A phenylalanine sits in a loop of the phosphocarrier protein HPr from Mycoplasmatota, beside a helical surface that mixes leucines with lysines and acidic side chains. This patch was the target for a nanobody design.

The target sequence: MVTFSGTVIDKLGFHARPASKVAKLAAEFKSEVKIFTGEKSGNAKSIMNIMALGIKSGADFRFEITGEDENEAAKAIKDLIIAEKLILE

The starting nanobody: QGQLVESGGGLVQPGGSLRLSCADAGSIDDVDFLGWYRQAPGKERELVARIILGVRTEYADFVKGRFTISRDNAKSTLYLQMNSLKPEDTAMYYCAKGDLSGGKTTIDYWGQGTRVTVSA

Computed backbone of the complex, before any changes:
């Protein structure tokens, strides 16, 4: 299992555009991809699950990725949310 | 809209190298993937390499480390570095951009192509 966390800097939060891209990218991997905010979680391969979390600007989130391609998936998803300017790093 | 323009094709000997370029007058940030396809005479057009959502690269099995796809967002240009070329790489090479929606790939634009010929 690979995990990484971030804090949303986008003023619109974890909104539909980055959520759609995360879901599309995560679906290319065999690993299970879960996203967490506080006590809530969802399947990150589903835009509806991500949007339902309501992750707003300044909120923390965490990904948990488990599978044979977990390292590749974690790197790709992290690179994507940085490129979308959802987080810094 | 014919916004994709390939260049860099030519005649090269086996084992040689070529670098293909694909210029897009528009933005390459608005698409889910950018890719290179090829079509040899009498064959169907096949994927060579693609960049998915700017962060994941995929290569066809026949590439096996010989080709490298890359992009330069500042120049709106997609590249294919082709090394260790073989006669079976002879084809018309096309760049493409498109979207992934509902697990389905849709090609929005094709370039006109650039010819690569690998022969002694």
């Amino acid at each position: 299992m690979v995990t990484f966390s971030g804090t949303v800097i986008d003023k619109l939060g974890f909104h539909a555009r980055p959520a759609s891209k995360v879901a599309k990218l995560a679906a290319e991997f065999k690993s299970e991809v879960k996203i967490f905010t506080g006590e809530k979680s969802g399947n990150a391969k589903s835009i509806m699950n991500i949007m339902a979390l309501g992750i707003k600007s300044g909120a923390d989130f965490r990904f948990e990725i488990t599978g044979e391609d977990e390292n590749e998936a974690a790197k790709a998803i992290k690179d994507l949310i940085i490129a979308e300017k959802l987080i810094l790093e | 809209q014919g916004q994709l323009v390939e260049s860099g094709g030519g005649l090269v000997q086996p084992g040689g190298s070529l670098r293909l370029s694909c210029a897009d007058a528009g933005s390459i940030d608005d698409v889910d993937f950018l890719g290179w396809y090829r079509q040899a005479p009498g064959k169907e057009r096949e994927l060579v390499a693609r960049i998915i959502l700017g962060v994941r690269t995929e290569y066809a099995d026949f590439v096996k480390g010989r080709f490298t796809i890359s992009r330069d967002n500042a120049k709106s240009t997609l590249y294919l570095q082709m090394n260790s070329l073989k006669p079976e790489d002879t084809a018309m090479y096309y760049c493409a951009k498109g979207d992934l929606s509902g697990g389905k790939t849709t090609i929005d634009y094709w370039g006109q192509g650039t010819r690569v010929t690998v022969s002694a």

Every structure and outcome here came from computation, and none was measured in an experiment. Numbering runs sequentially along each chain, without an antibody numbering scheme. In each trial, a script made mutations in the best design so far, called the parent sequence.

The first trial made R56Y in the binder's CDR2, where arginine lay against target F29. Versus the parent sequence, it was predicted to bind far better, and it was kept. The tyrosine touched both F29 and A76 of HPr, suggesting that a broad ring covered this nonpolar spot better than a flexible, charged chain.

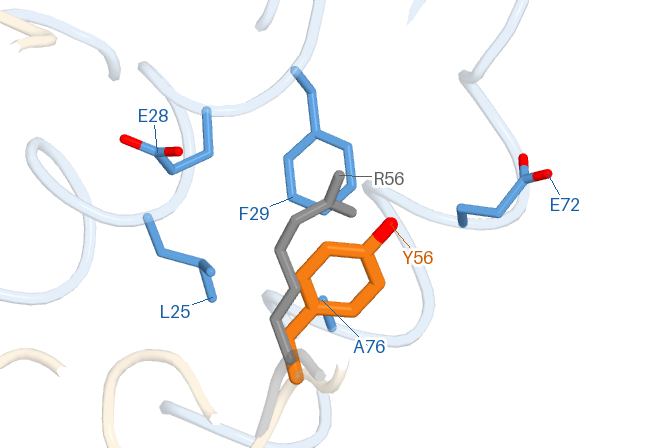
R56Y with target L25, E28, F29, E72 and A76, showing the old side chain in gray, the new one in orange and target residues in blue. Throughout, dashed lines are the polar contacts of just the one model drawn; a bond that most other predictions lack is treated as absent in the text.

Next came R50Y+Y56F+L100I. Binder R50 had formed a salt bridge with target E28, binder L100 had rested on that same glutamate, and Y56 had met target F29 and A76. The predicted outcome was a large loss of binding, and the parent sequence stayed. The variant could not be placed reliably on HPr, so losing the salt bridge was only one possible cause.

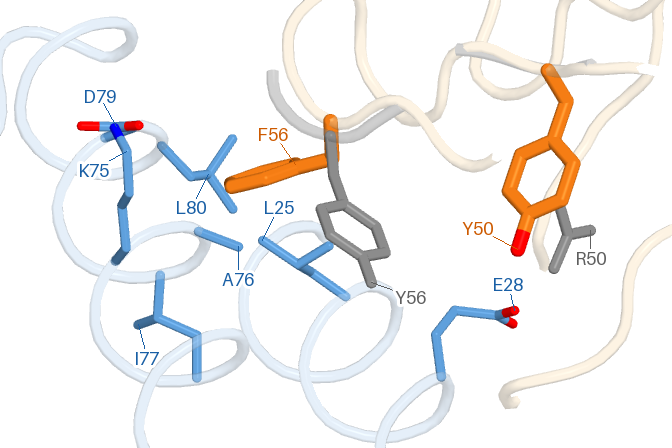
Y56F and R50Y, overlaid on the earlier design's pose, with target residues including L25, E28, A76 and L80.

In I52L+Y56L+G102Y, the old isoleucine touched target E28, the tyrosine touched target F29 and A76, and the CDR3 glycine had no stable partner. Afterward, the binder was expected to hold on about as tightly as before, and the set was not adopted. L52 still met target E28, L56 met target L25 and F29, and Y102 found no lasting contact, while binder L53 left target K21. Leucine may have supplied adequate nonpolar contact, or its companions may have masked a cost.

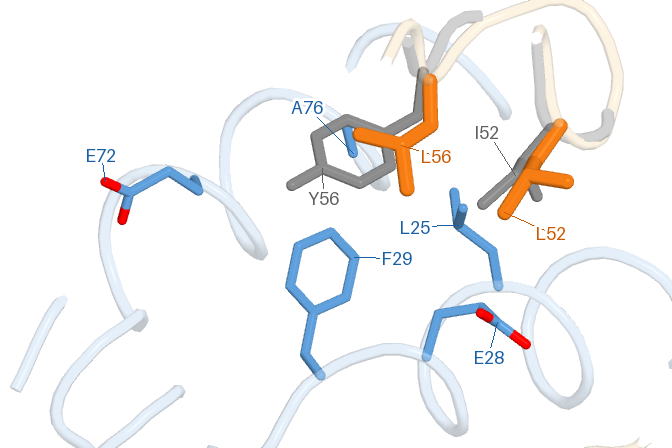
Y56L and I52L with target L25, E28, F29, E72 and A76.

Y56I alone replaced the ring lying on target F29 and A76. Compared with the parent sequence, this binder showed a large loss of predicted affinity and was dropped. No reliable bound arrangement emerged, though isoleucine's branch near the backbone may have fitted poorly.

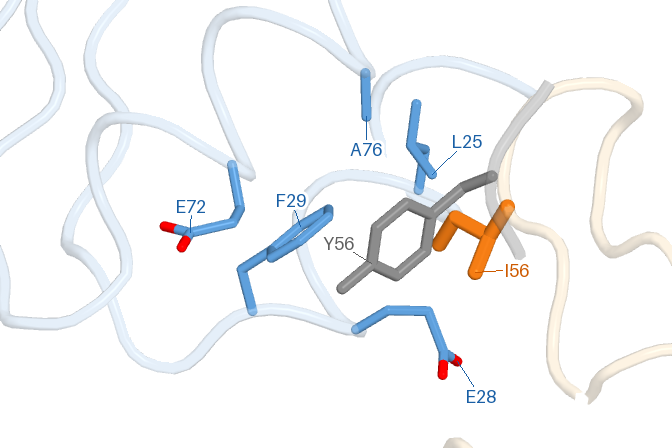
Y56I with target L25, E28, F29, E72 and A76.

L100N changed the CDR3 leucine resting against target E28. It was predicted to bind worse than the parent sequence and was discarded. The asparagine hydrogen-bonded to E28, and binder D99 gained a salt bridge with target K24. These polar links apparently did not repay the lost packing, perhaps because polar groups must give up water to pair.

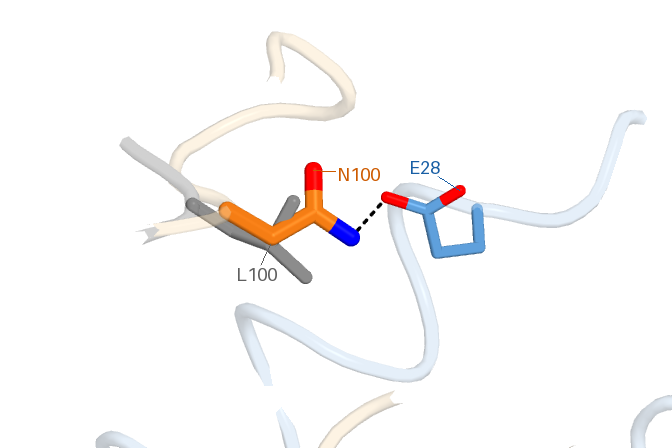
L100N with target E28.

E58N removed a CDR2 charge that had no consistent contact with HPr. The computed outcome was a gain in binding, and the mutation was carried forward. N58 also lacked a partner, but binder Y56 now touched and hydrogen-bonded to target E72, while binder I52 left target E28. Binder E58 had been near E28 in the starting design, so relief of charge repulsion was a plausible reason.

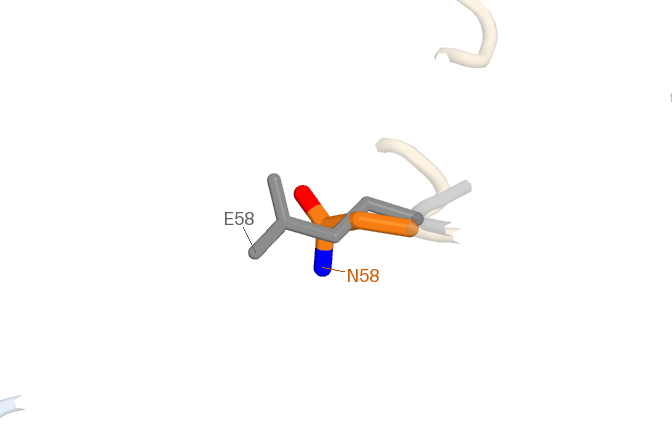
E58N, with no target residue close enough to draw.

R50K+Y56I+S101W altered the arginine paired with target E28, the tyrosine spanning target L25, F29, E72 and A76, and a serine grazing target K24. The modelled binder held on far more loosely, and the set was rejected. Neither K50 nor W101 kept a stable contact, and I56 reached only target L25 and F29, with smaller shifts elsewhere in CDR2. The lost salt bridge and tyrosine contacts could both have contributed.

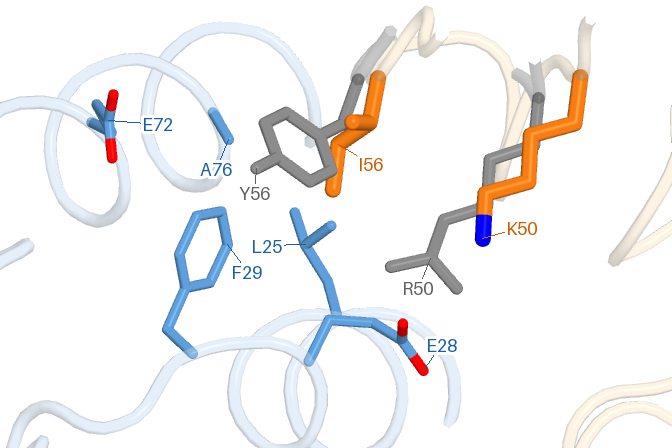
Y56I and R50K with target L25, E28, F29, E72 and A76.

L53F enlarged a CDR2 residue lying across target K21, K24 and L25. Predicted affinity was essentially unchanged, so leucine stayed. The ring additionally reached target L80, and binder I52 and L100 settled against target E28, but binder D30 lost its salt bridge to target K21. The gains and the loss may have cancelled.

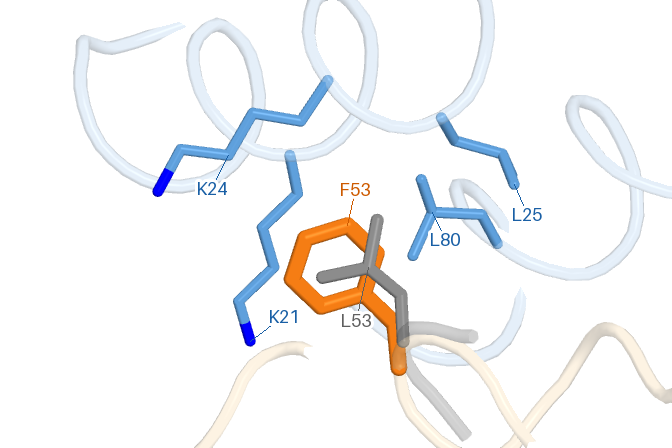
L53F with target K21, K24, L25 and L80.

D30E+D32E+Y56V lengthened two CDR1 acids and replaced the tyrosine bonded to target E72. D30 had paired with target R17 and K21, and D32 with target K24. Versus the parent sequence, the variant was predicted to bind far worse and was set aside. The glutamates kept the bridges to R17 and K24 but not K21, while V56 touched only target L25 and A76. Valine's short reach was a likely contributor, though it was not tested alone.

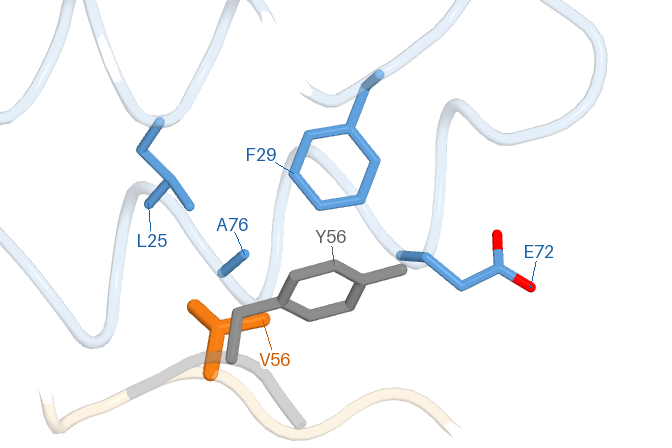
Y56V with target L25, F29, E72 and A76.

L53F+D99E+K104T changed the leucine on target K21, K24 and L25, an aspartate paired with target K24, and a CDR3 lysine without a regular partner. The outcome was a predicted gain in binding, making this the new parent sequence. F53 again reached target L80 and binder L100 met target E28. E99 and T104 made no lasting contacts, and binder D30 lost its bridges to target R17 and K21. Since L53F alone had been neutral, the CDR3 mutations presumably mattered, but the contacts did not show how.

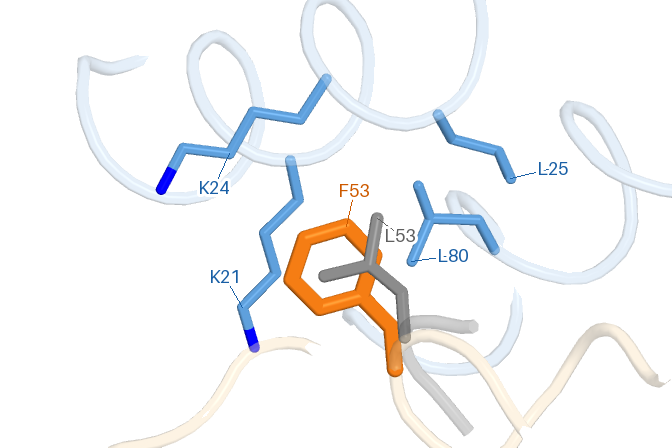
L53F with target K21, K24, L25 and L80.

D32Q+F53W+L100S changed residues surrounding target K24. D32 had formed a salt bridge with it, F53 had also covered target K21, L25 and L80, and L100 had also touched target E28. Afterward, the binder was expected to hold on far more loosely, and it was dropped. Q32 touched K24 without a charge pair, W53 retained only K21 and L80, and S100 hydrogen-bonded to E28. Binder D30 regained its bridges, apparently too little to offset the losses around K24.

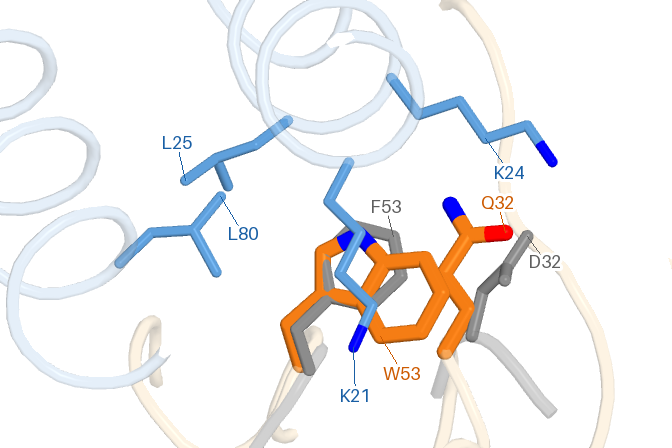
F53W and D32Q with target K21, K24, L25 and L80.

I107V trimmed a CDR3 residue that did not consistently touch HPr. The binder showed no real change in computed affinity, and the parent sequence stood. Valine was equally unengaged, which probably explained the indifference.

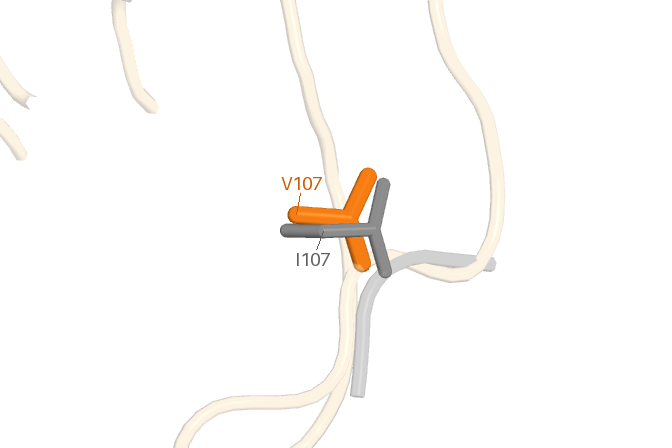
I107V, with no target residue near enough to show.

D108L made the neighboring binder residue, also without a target partner, nonpolar. It was predicted to bind about equally well and was not retained. Leucine gained no contact, suggesting that this charge mattered little to the interface.

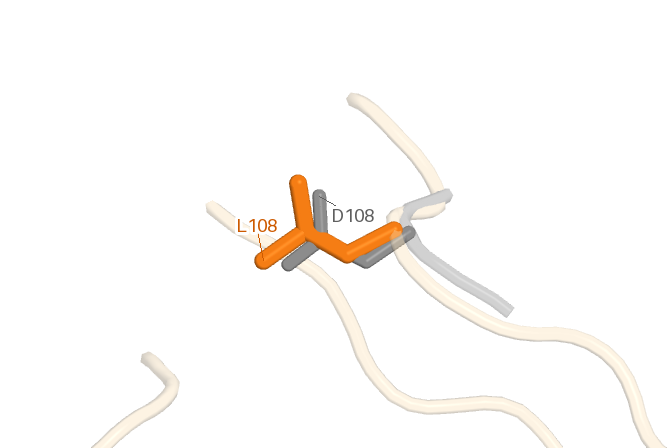
D108L, with no target residue within drawing range.

D32Y replaced the CDR1 aspartate that lay against target K24 and paired with its charge. The modelled outcome was a large loss of binding, so aspartate remained. Tyrosine still touched K24 and hydrogen-bonded to target E28, while binder L100 lost contact with E28 and binder D30 recovered its bridges. The missing K24 salt bridge and disturbed leucine packing were the likely costs.

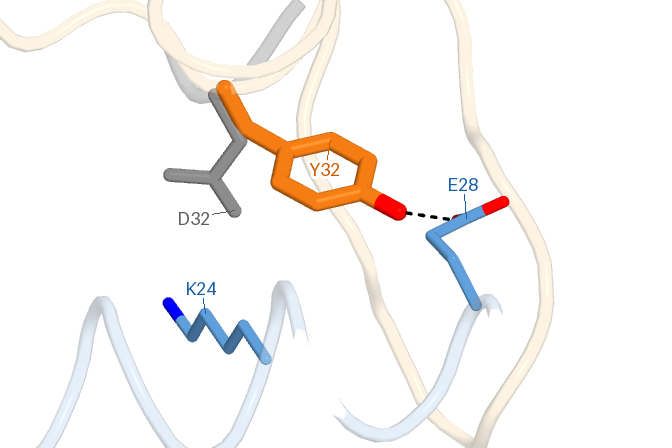
D32Y with target K24 and E28.

Y56L exchanged the tyrosine spanning target L25, F29, E72 and A76. The binder was predicted to hold on more loosely than the parent sequence and was rejected. Leucine kept L25 and F29 but lost A76 and E72, although binder I52 regained target E28. Unlike in the earlier trial containing Y56L, there was now a hydrogen bond to E72 to lose, which might explain the difference.

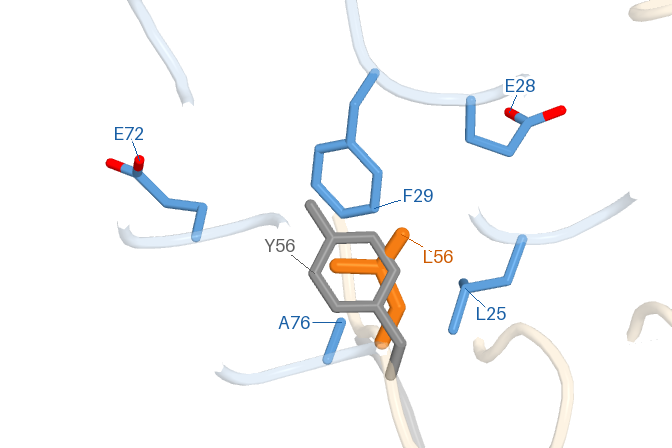
Y56L with target L25, E28, F29, E72 and A76.

F33L+F53L+Y56L put leucines in place of a CDR1 ring with no stable target contact, the ring reaching target L80, and the ring bonded to target E72. This binder showed a large loss of predicted affinity and was discarded. L33 had no partner, L53 fell short of L80, and L56 lost target E72 and A76, although D30's bridges returned on the binder. Reduced coverage probably hurt, and F33 may also have supported the binder's own loops.

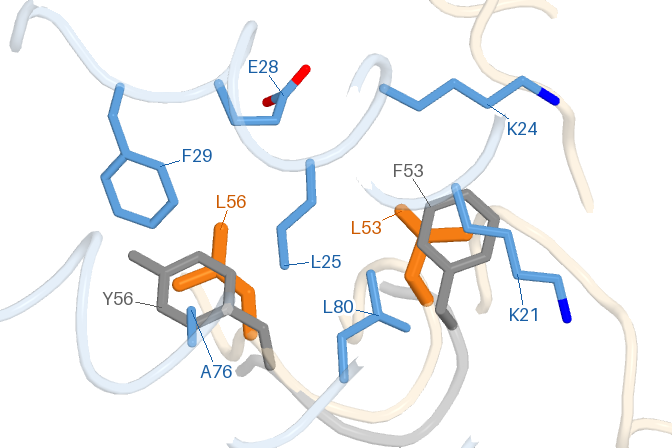
F53L and Y56L with target K21, K24, L25, E28, F29, A76 and L80.

The best design overall carried L53F+R56Y+E58N+D99E+K104T. It was predicted to bind far better than the start, with a confidently modelled interface.

Its sequence: QGQLVESGGGLVQPGGSLRLSCADAGSIDDVDFLGWYRQAPGKERELVARIIFGVYTNYADFVKGRFTISRDNAKSTLYLQMNSLKPEDTAMYYCAKGELSGGTTTIDYWGQGTRVTVSA

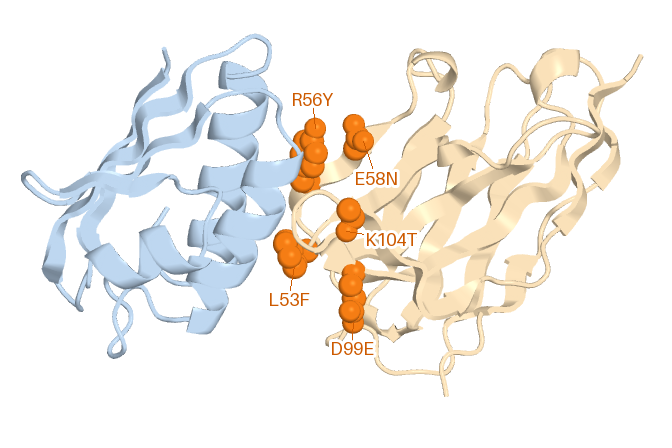
The whole final complex, with the target in pale blue, the binder in pale orange and side chains that differ from the start as orange spheres.

The predictions favored a binder that covered HPr's nonpolar patch and paired with the charges beside it. The clearest preference was tyrosine at binder position 56, with its ring over target L25, F29 and A76 and a hydrogen bond to target E72. Binder I52, F53 and V55 extended the cover over target L25 and L80, although F53 alone brought no gain. The favored designs also kept aspartate at 32 for target K24, arginine at 50 for target E28 (never varied alone), leucine at 100 against both, and a neutral residue at 58.

The changes to avoid were aliphatic replacements at binder position 56, especially isoleucine, loss of the acid at 32, and small polar residues at 100. Binder D30's salt bridges appeared dispensable, and new hydrogen bonds to target E28 did not rescue predicted binding when the leucine packing there was lost.